Engineer: The target is an HTH arsR-type domain-containing protein from Actinomycetota, possibly a single domain of it, and the binder is a 78-residue minibinder.

Target sequence: MFRALGDPVRLRLMSMIASVPEICVCDLTPEFALSGPTISHHLKVLRDAGLVESDRRGTWVWYRVRADAFRQLGALLHIPAPTEASA

Starting binder: SSEVFEEAKKLILKAIKIAEETDDEEKQMGAMDEAVDYVVDNFNEDELEDLLEFMQKSEDMRMLGRYLEKKFRRKKAQ

A model of the two together, with the target as the first chain:
Amino acid sequence: MFRALGDPVRLRLMSMIASVPEICVCDLTPEFALSGPTISHHLKVLRDAGLVESDRRGTWVWYRVRADAFRQLGALLHIPAPTEASA
Amino acid sequence: SSEVFEEAKKLILKAIKIAEETDDEEKQMGAMDEAVDYVVDNFNEDELEDLLEFMQKSEDMRMLGRYLEKKFRRKKAQ
């Protein structure tokens, strides 16, 4: 997980995906000065790390943050162990 | 020109067909970028607008048109 986020492109991708309920790869990729295959490779790294999930709708793949990824990140950043009642 | 416009159409339709036939996102995006690169190298703003109008024919083409326009704008701004 931390290695997957140790890259500025992947950090920005994660931030963009986390800012909306879901986003198409066609809207993610043009925000970078990188090729589509390069961005798709970074997305695969995030997916393999369990941070994002994807599904194909027609010809385009859509991305979203996995629900447990937020919980995992929250646990790492929030050392006290409060109950989940605040969600 | 007509030949340039027809070549762009061919590359766009090829990219859509590849996207329909494979689950390999990198291959799909490579084919889409081939079409984008051709348009960036060979089209001006007026020709781009004509191509985007052609790409209104389906939702898949409309979404590729949005991708292509954003890439075109970004590359021209460099």

How does the binder sit?

Analyst: The structures, and every effect described, come from computer prediction of the complex rather than from measurement. The binder's helices 2 and 4 make most of the contacts. Helix 2 reaches from the target's Gly36, Pro37 and Ser40 to its strand residues Trp60, Val61 and Tyr63. Helix 4 runs from that same Trp60 past the target's Asp27 and Pro30, while helix 1 and the following loop meet its Arg56 and Thr59.

Engineer: The first mutant combines Ile16Leu and Glu25Val. In the binder, Ile16 grazes the target's Thr59, and Glu25 lies against its Val61 and hydrogen-bonds to its Ser40 and Tyr63. What happens?

Analyst: It ranks lower, so the starting design remains the running best. Leu16 reaches the target's Trp60, and the new valine rests on the target's Val25, Val61 and Tyr63. Valine cannot accept hydrogen bonds from the two hydroxyls, a plausible cost, though either mutation could contribute.

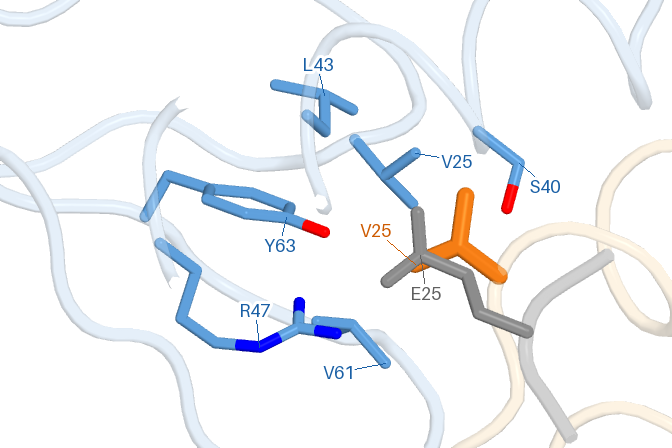
Glu25Val beside the target's Ser40, Val61 and Tyr63, with the old side chain gray, the new one orange and target residues blue. Only one of the repeated predictions is pictured each time, with dashes for its possible hydrogen bonds; the text counts only contacts that most of the models share.

Engineer: What about Asp60Ser? This helix 4 aspartate rests against the target's Thr59 and hydrogen-bonds to it.

Analyst: The mutant is less likely to bind, by the model. Serine keeps a hydrogen bond but loses the packing, which suggests the position needs more reach or a carboxylate.

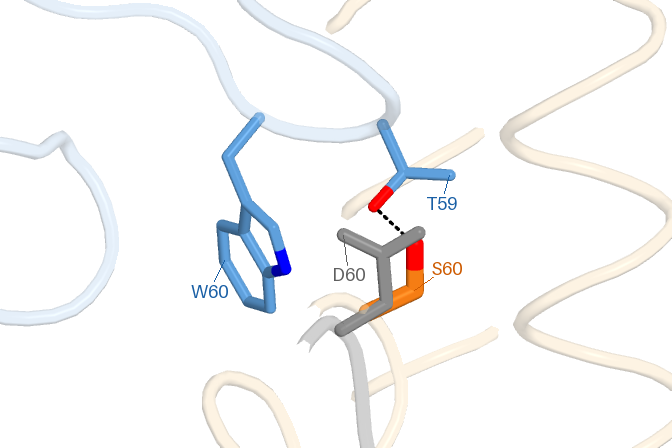
Asp60Ser with the target's Thr59 and Trp60.

Engineer: Next are Glu20Lys in helix 1 and Phe72Trp in helix 4. Neither original residue has a steady contact with the target.

Analyst: The ranking is about level, and neither is kept. Lys20 only brushes the target's Thr59 and Trp72 finds no lasting partner, so both probably lie too far out to matter much.

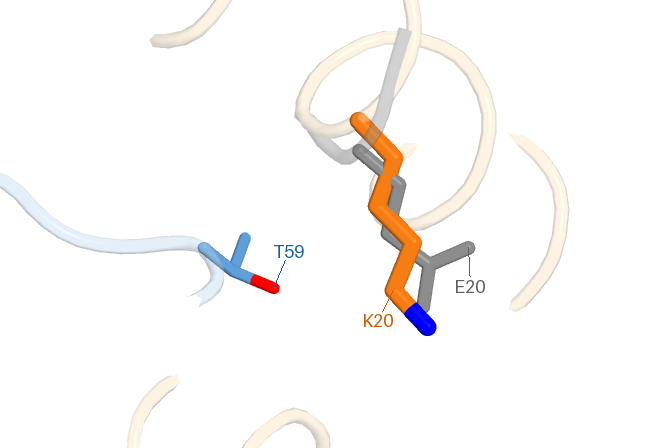
Glu20Lys near the target's Thr59.

Engineer: And Gln28Met, in helix 2? The glutamine hydrogen-bonds to the target's Arg56 and to the backbone of its Thr59.

Analyst: This ranks higher and becomes the running best. Met28 gives up both bonds and only skims the target's Val25 and Thr59, so the contacts don't explain the gain. Perhaps methionine's stronger preference for helices helps.

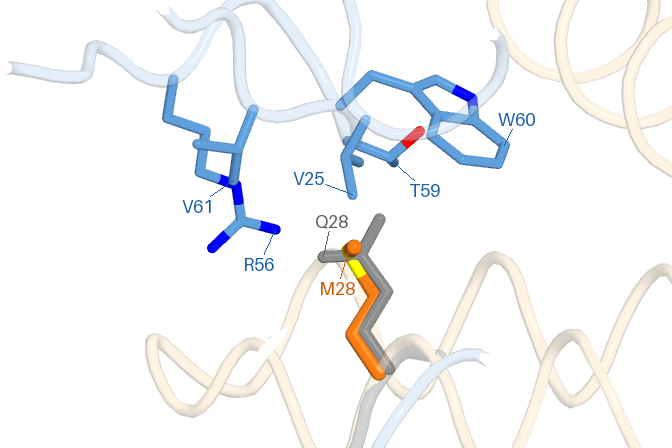
Gln28Met among the target's Val25, Arg56 and Thr59.

Engineer: With Met28 in place, take Ala19Ile and Glu25Leu. Ala19 touches the target's Thr59 and bonds through its backbone to the target's Arg56, while Glu25 bonds to the target's Ser40 and Tyr63.

Analyst: The pair ranks below the running best. Ile19 keeps alanine's contacts and adds the target's Trp60, but Leu25 merely leans on its Ser40. Losing the glutamate's hydrogen bonds may again outweigh added nonpolar contact.

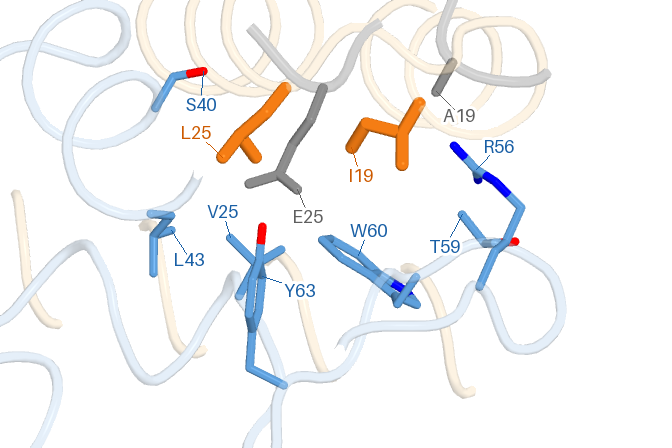
Glu25Leu and Ala19Ile with the target's Ser40, Arg56, Thr59, Trp60 and Tyr63.

Engineer: How about Met32Arg with Lys70Ala? Met32, in helix 2, lies on the target's Trp60. Lys70, in helix 4, touches the target's Pro30 and forms a salt bridge with its Asp27.

Analyst: By the model, this mutant is more likely to bind, and both mutations join the running best. Arg32 still lies on Trp60 and adds hydrogen bonds to the side chain and backbone of the target's Thr59. Arginine's long stem and polar tip can do both jobs. Ala70 retains Pro30 without the salt bridge, and the binder's Glu25 trades the target's Ser40 for a salt bridge with its Arg47. This mutant alone cannot divide the credit.

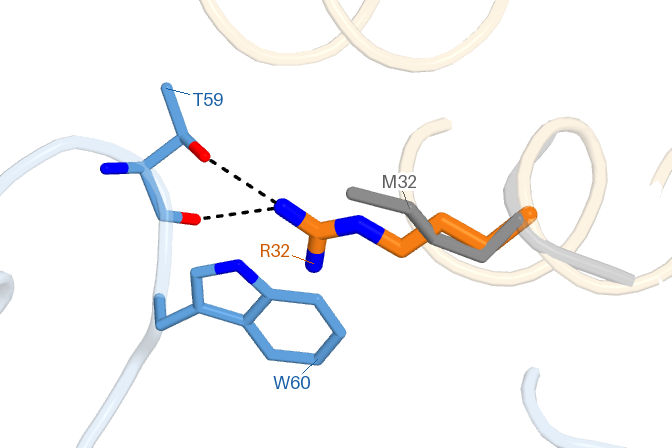
Met32Arg beside the target's Thr59 and Trp60.

Engineer: Now Glu25Leu with Glu26Asp. Glu25 engages the target's Arg47, Val61 and Tyr63, and Glu26 lies against its Pro37 and His41.

Analyst: It ranks far lower, and the model cannot place the binder reliably. Removing one carboxylate and shortening its neighbor may undermine this end of helix 2, but there are no trustworthy contacts to check.

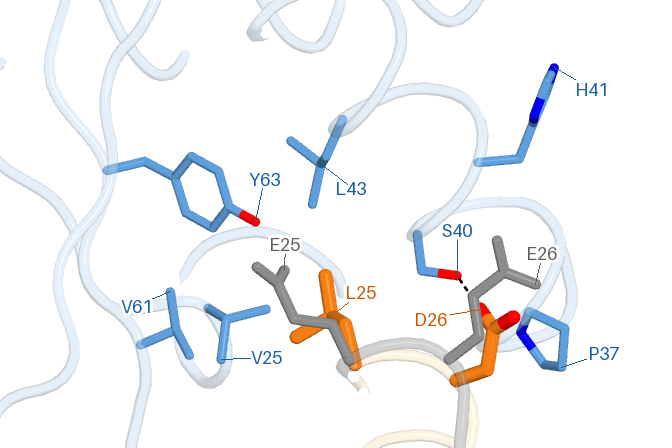
Glu25Leu and Glu26Asp with the target's Pro37, Ser40, His41 and Tyr63.

Engineer: What does Glu26Met do to that same contact with the target's Pro37 and His41?

Analyst: The ranking hardly moves, and Glu26 stays. Methionine covers both residues and the target's Ser40, suggesting that a long side chain can serve here without a charge.

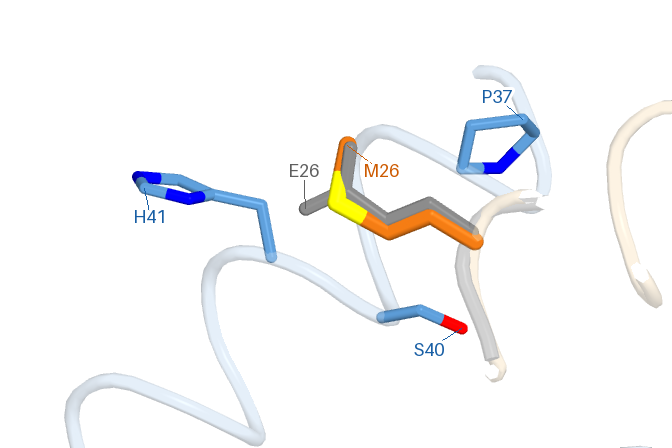
Glu26Met against the target's Pro37, Ser40 and His41.

Engineer: Consider Glu25Arg alone, replacing the partner of the target's Arg47 and Tyr63.

Analyst: That is far less likely to bind, by the model, and no dependable arrangement emerges. This time the loss belongs to position 25. A larger, positive side chain probably fits poorly near the target's Arg47, and it cannot accept a hydrogen bond from Tyr63.

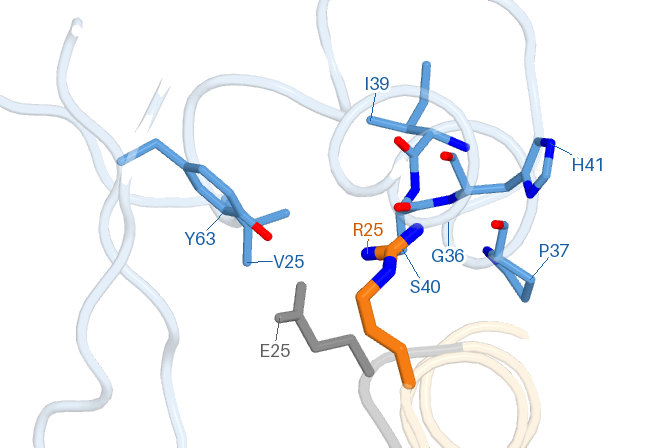
Glu25Arg laid onto the running best's pose, near the target's Pro37, Ser40 and Tyr63.

Engineer: In helix 4, what about Ala70Thr and Arg74Lys? Ala70 touches the target's Pro30, while Arg74 bonds to that proline's backbone and rests on the target's Phe32.

Analyst: They rank about even with the running best and are left behind. Both new residues touch Pro30, and Lys74 forms a salt bridge with the target's Glu31. One set of contacts seems to substitute for another.

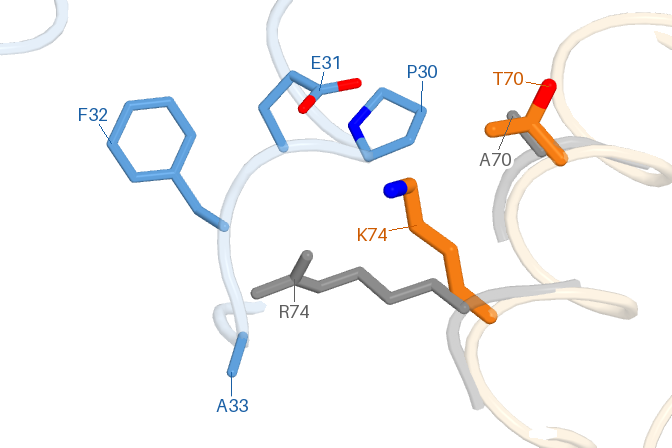
Arg74Lys and Ala70Thr with the target's Pro30, Glu31 and Phe32.

Engineer: And Asp60Glu? The aspartate now has hydrogen bonds with the target's Thr59 and Trp60, and sits against the threonine.

Analyst: There is no real change in rank, so aspartate stays. Glutamate engages the same two residues. Set beside the serine result, that suggests a carboxylate of either length suits this spot.

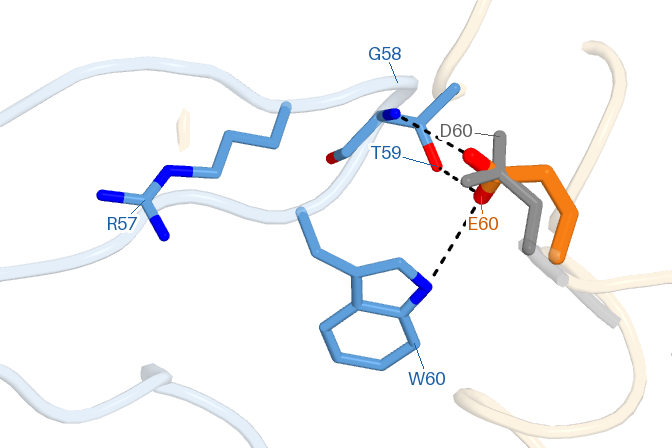
Asp60Glu beside the target's Gly58, Thr59 and Trp60.

Engineer: The next mutant has Arg32Met and Asp33Ser. Arg32 holds the target's Thr59 and Trp60, and Asp33 hydrogen-bonds to the backbone of its Gly36.

Analyst: It falls far below the running best. Met32 keeps the contact with Trp60 but loses the bonds to Thr59, while Ser33 still bonds to Gly36. The missing arginine bonds are a likely cause, though serine may share the blame.

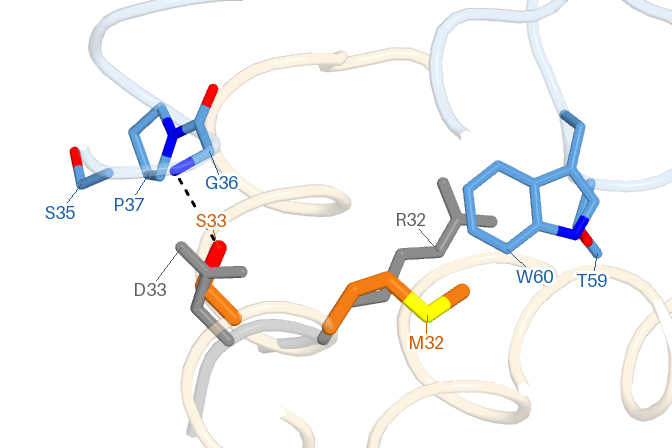
Arg32Met and Asp33Ser with the target's Gly36, Thr59 and Trp60.

Engineer: Then what about Asp33Ser by itself, at that bond to the target's Gly36?

Analyst: It ranks lower, though less drastically than the pair, which supports a real contribution from Arg32. Serine keeps the bond, so the contacts leave its own cost unexplained. Gly36 lies at the start of a target helix, where exposed backbone amides may prefer aspartate's negative charge.

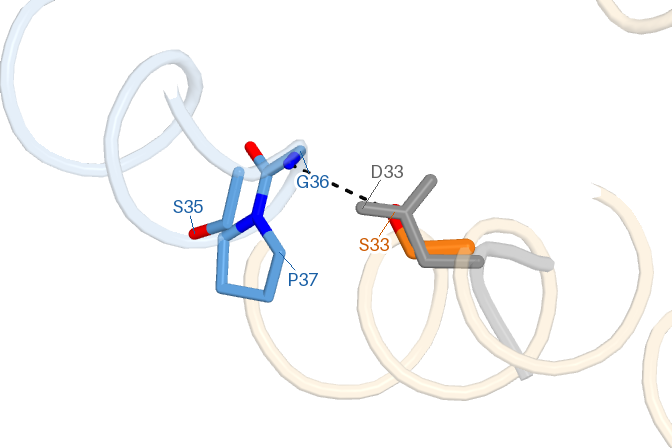
Asp33Ser near the target's Ser35, Gly36 and Pro37.

Engineer: How do Glu26Asp and Ala70Gly fare? Glu26 covers the target's Pro37 and His41, and Ala70 meets its Pro30.

Analyst: The model makes this mutant less likely to bind. Asp26 keeps Pro37 but no longer reaches His41, and Gly70 has little contact with Pro30. Both mutations remove packing and are less favorable in a helix, so either could be responsible.

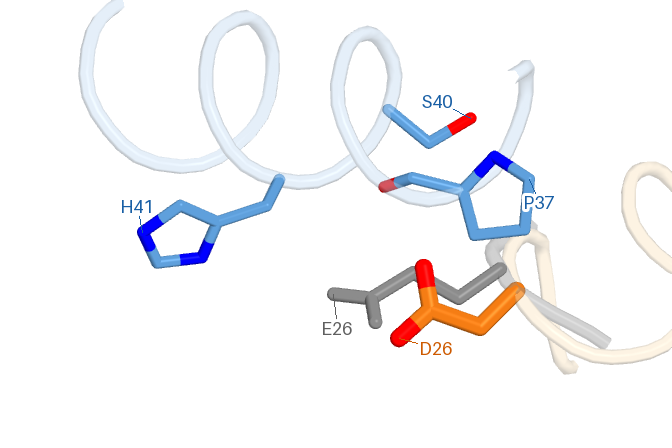
Glu26Asp with the target's Pro37, Ser40 and His41.

Engineer: Take Met28Tyr with Met63Trp. Met28 just grazes the target's Arg56 and Thr59, while Met63, in helix 4, nestles against its Cys24, Trp60 and Trp62.

Analyst: The rank drops steeply, and the binder's placement becomes uncertain. A rigid tryptophan may crowd a site that flexible methionine fits, but the tyrosine could also interfere.

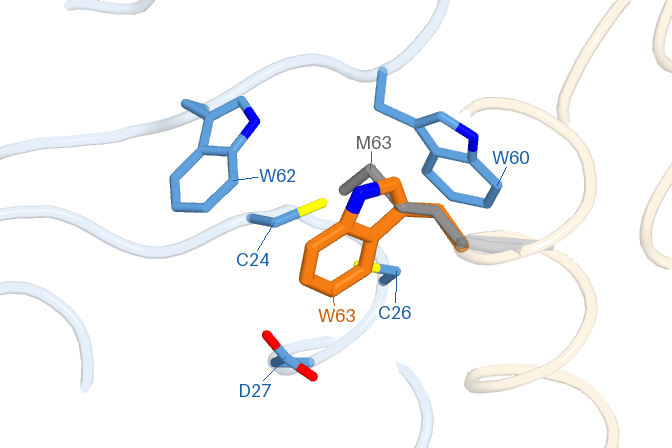
Met63Trp laid onto the running best's pose, beside the target's Cys24, Trp60 and Trp62.

Engineer: What of Glu25Met and Met63Leu? One replaces the partner of the target's Arg47 and Tyr63, the other the residue against its Cys24 and two tryptophans.

Analyst: This ranks much lower, with no convincing model of the complex. Losing the carboxylate fits the other results at position 25, so the mutant cannot tell us whether leucine alone would be tolerated at 63.

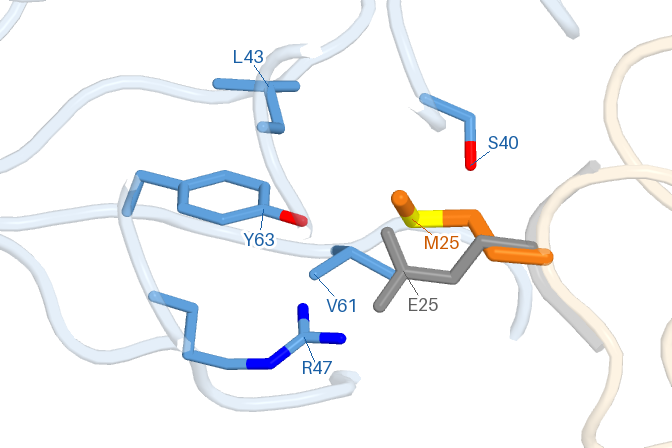
Glu25Met with the target's Arg47, Val61 and Tyr63.

Engineer: Near the binder's C-terminus are Arg74Phe and Gln78Ile. Arg74 contacts the target's Phe32 and the backbone of its Pro30, and Gln78 brushes its Ala33.

Analyst: Together they are less likely to bind, by the model. Phe74 lies on the target's Phe32 and Ala33 but cannot make the hydrogen bond, and Ile78 has no steady partner. Since the Lys74 mutant holds its rank, this edge may favor a positive, polar residue, though neither mutation is isolated.

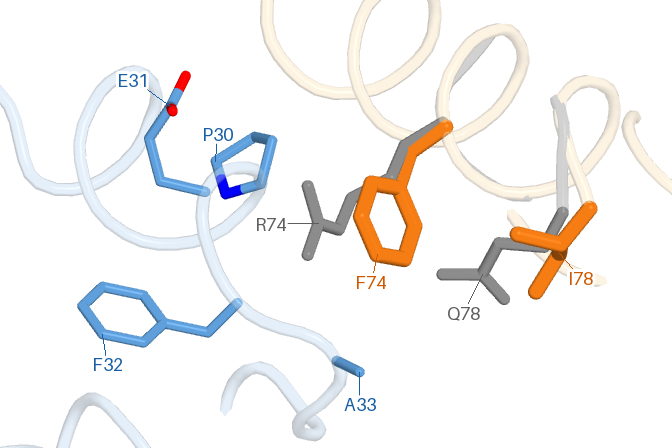
Arg74Phe and Gln78Ile with the target's Pro30, Phe32 and Ala33.

Engineer: And Thr22Val with Lys71Leu? Thr22, in the loop after helix 1, bonds through its backbone to the target's Arg56. Lys71, in helix 4, rests on the target's Pro30.

Analyst: The mutant ranks far lower, and the model settles on no reliable position for it. Valine could make the same backbone bond, so the old contacts offer no clear explanation. Threonine's hydroxyl might support the loop, or branched leucine might fit badly.

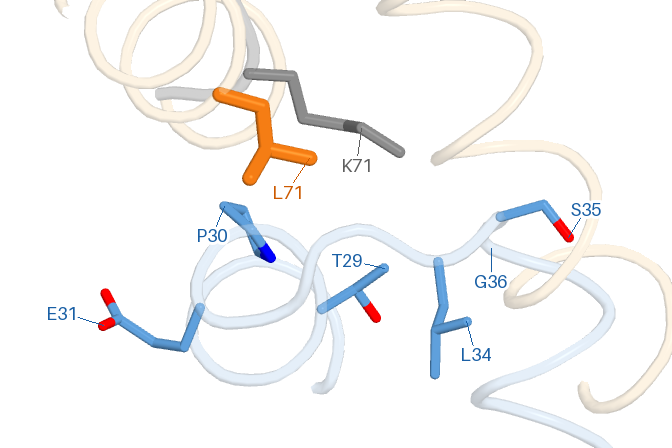
Lys71Leu laid onto the running best's pose, near the target's Pro30, Leu34 and Ser35.

Engineer: What does Lys71Ser alone do at that contact with the target's Pro30?

Analyst: Its rank is essentially unchanged, and Lys71 stays. Serine has only a faint contact with Pro30, so the lysine seems dispensable. The previous drop therefore probably reflects Thr22Val, the arrival of leucine, or both.

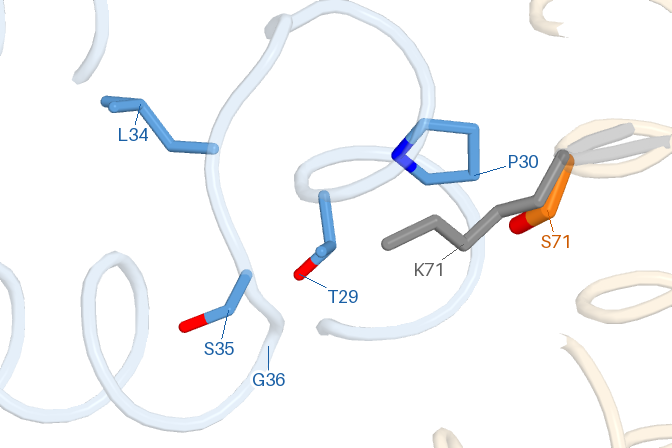
Lys71Ser near the target's Pro30, Leu34 and Ser35.

Engineer: Which design is best overall?

Analyst: The one carrying Gln28Met, Met32Arg and Lys70Ala. It ranks above the start, and its interface is predicted with confidence.

Final binder: SSEVFEEAKKLILKAIKIAEETDDEEKMMGARDEAVDYVVDNFNEDELEDLLEFMQKSEDMRMLGRYLEAKFRRKKAQ

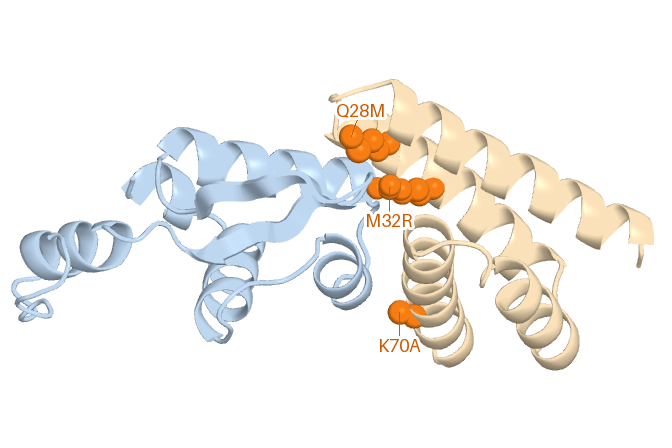
The whole final complex, with the target pale blue, the binder pale orange and the side chains that differ from the start as orange spheres.

Engineer: So what does this target want from a binder?

Analyst: The predictions favor nonpolar packing around the target's Trp60, with well-placed charged groups nearby. The binder's Met63, Leu64 and Tyr67 supply that packing, although none is tested alone. Arginine at binder position 32 adds to it while bonding to the target's Thr59, which also favors aspartate or glutamate at binder position 60.

Along helix 2, the predictions favor glutamate at 25, facing the target's Tyr63 and either its Arg47 or Ser40. They also favor a long side chain at 26, methionine over glutamine at 28, and aspartate at 33 against the target's Gly36. Binder positions 20, 71 and 72 look more forgiving, and alanine or threonine serves at 70.

The clearest things to avoid are arginine at 25 and serine at 33 or 60. Mutants with a nonpolar residue at 25 also all rank lower. Aspartate at 26, glycine at 70, large aromatics at 28, 63 or 74, and Thr22Val with Lys71Leu deserve caution, though those predictions come only from paired mutations.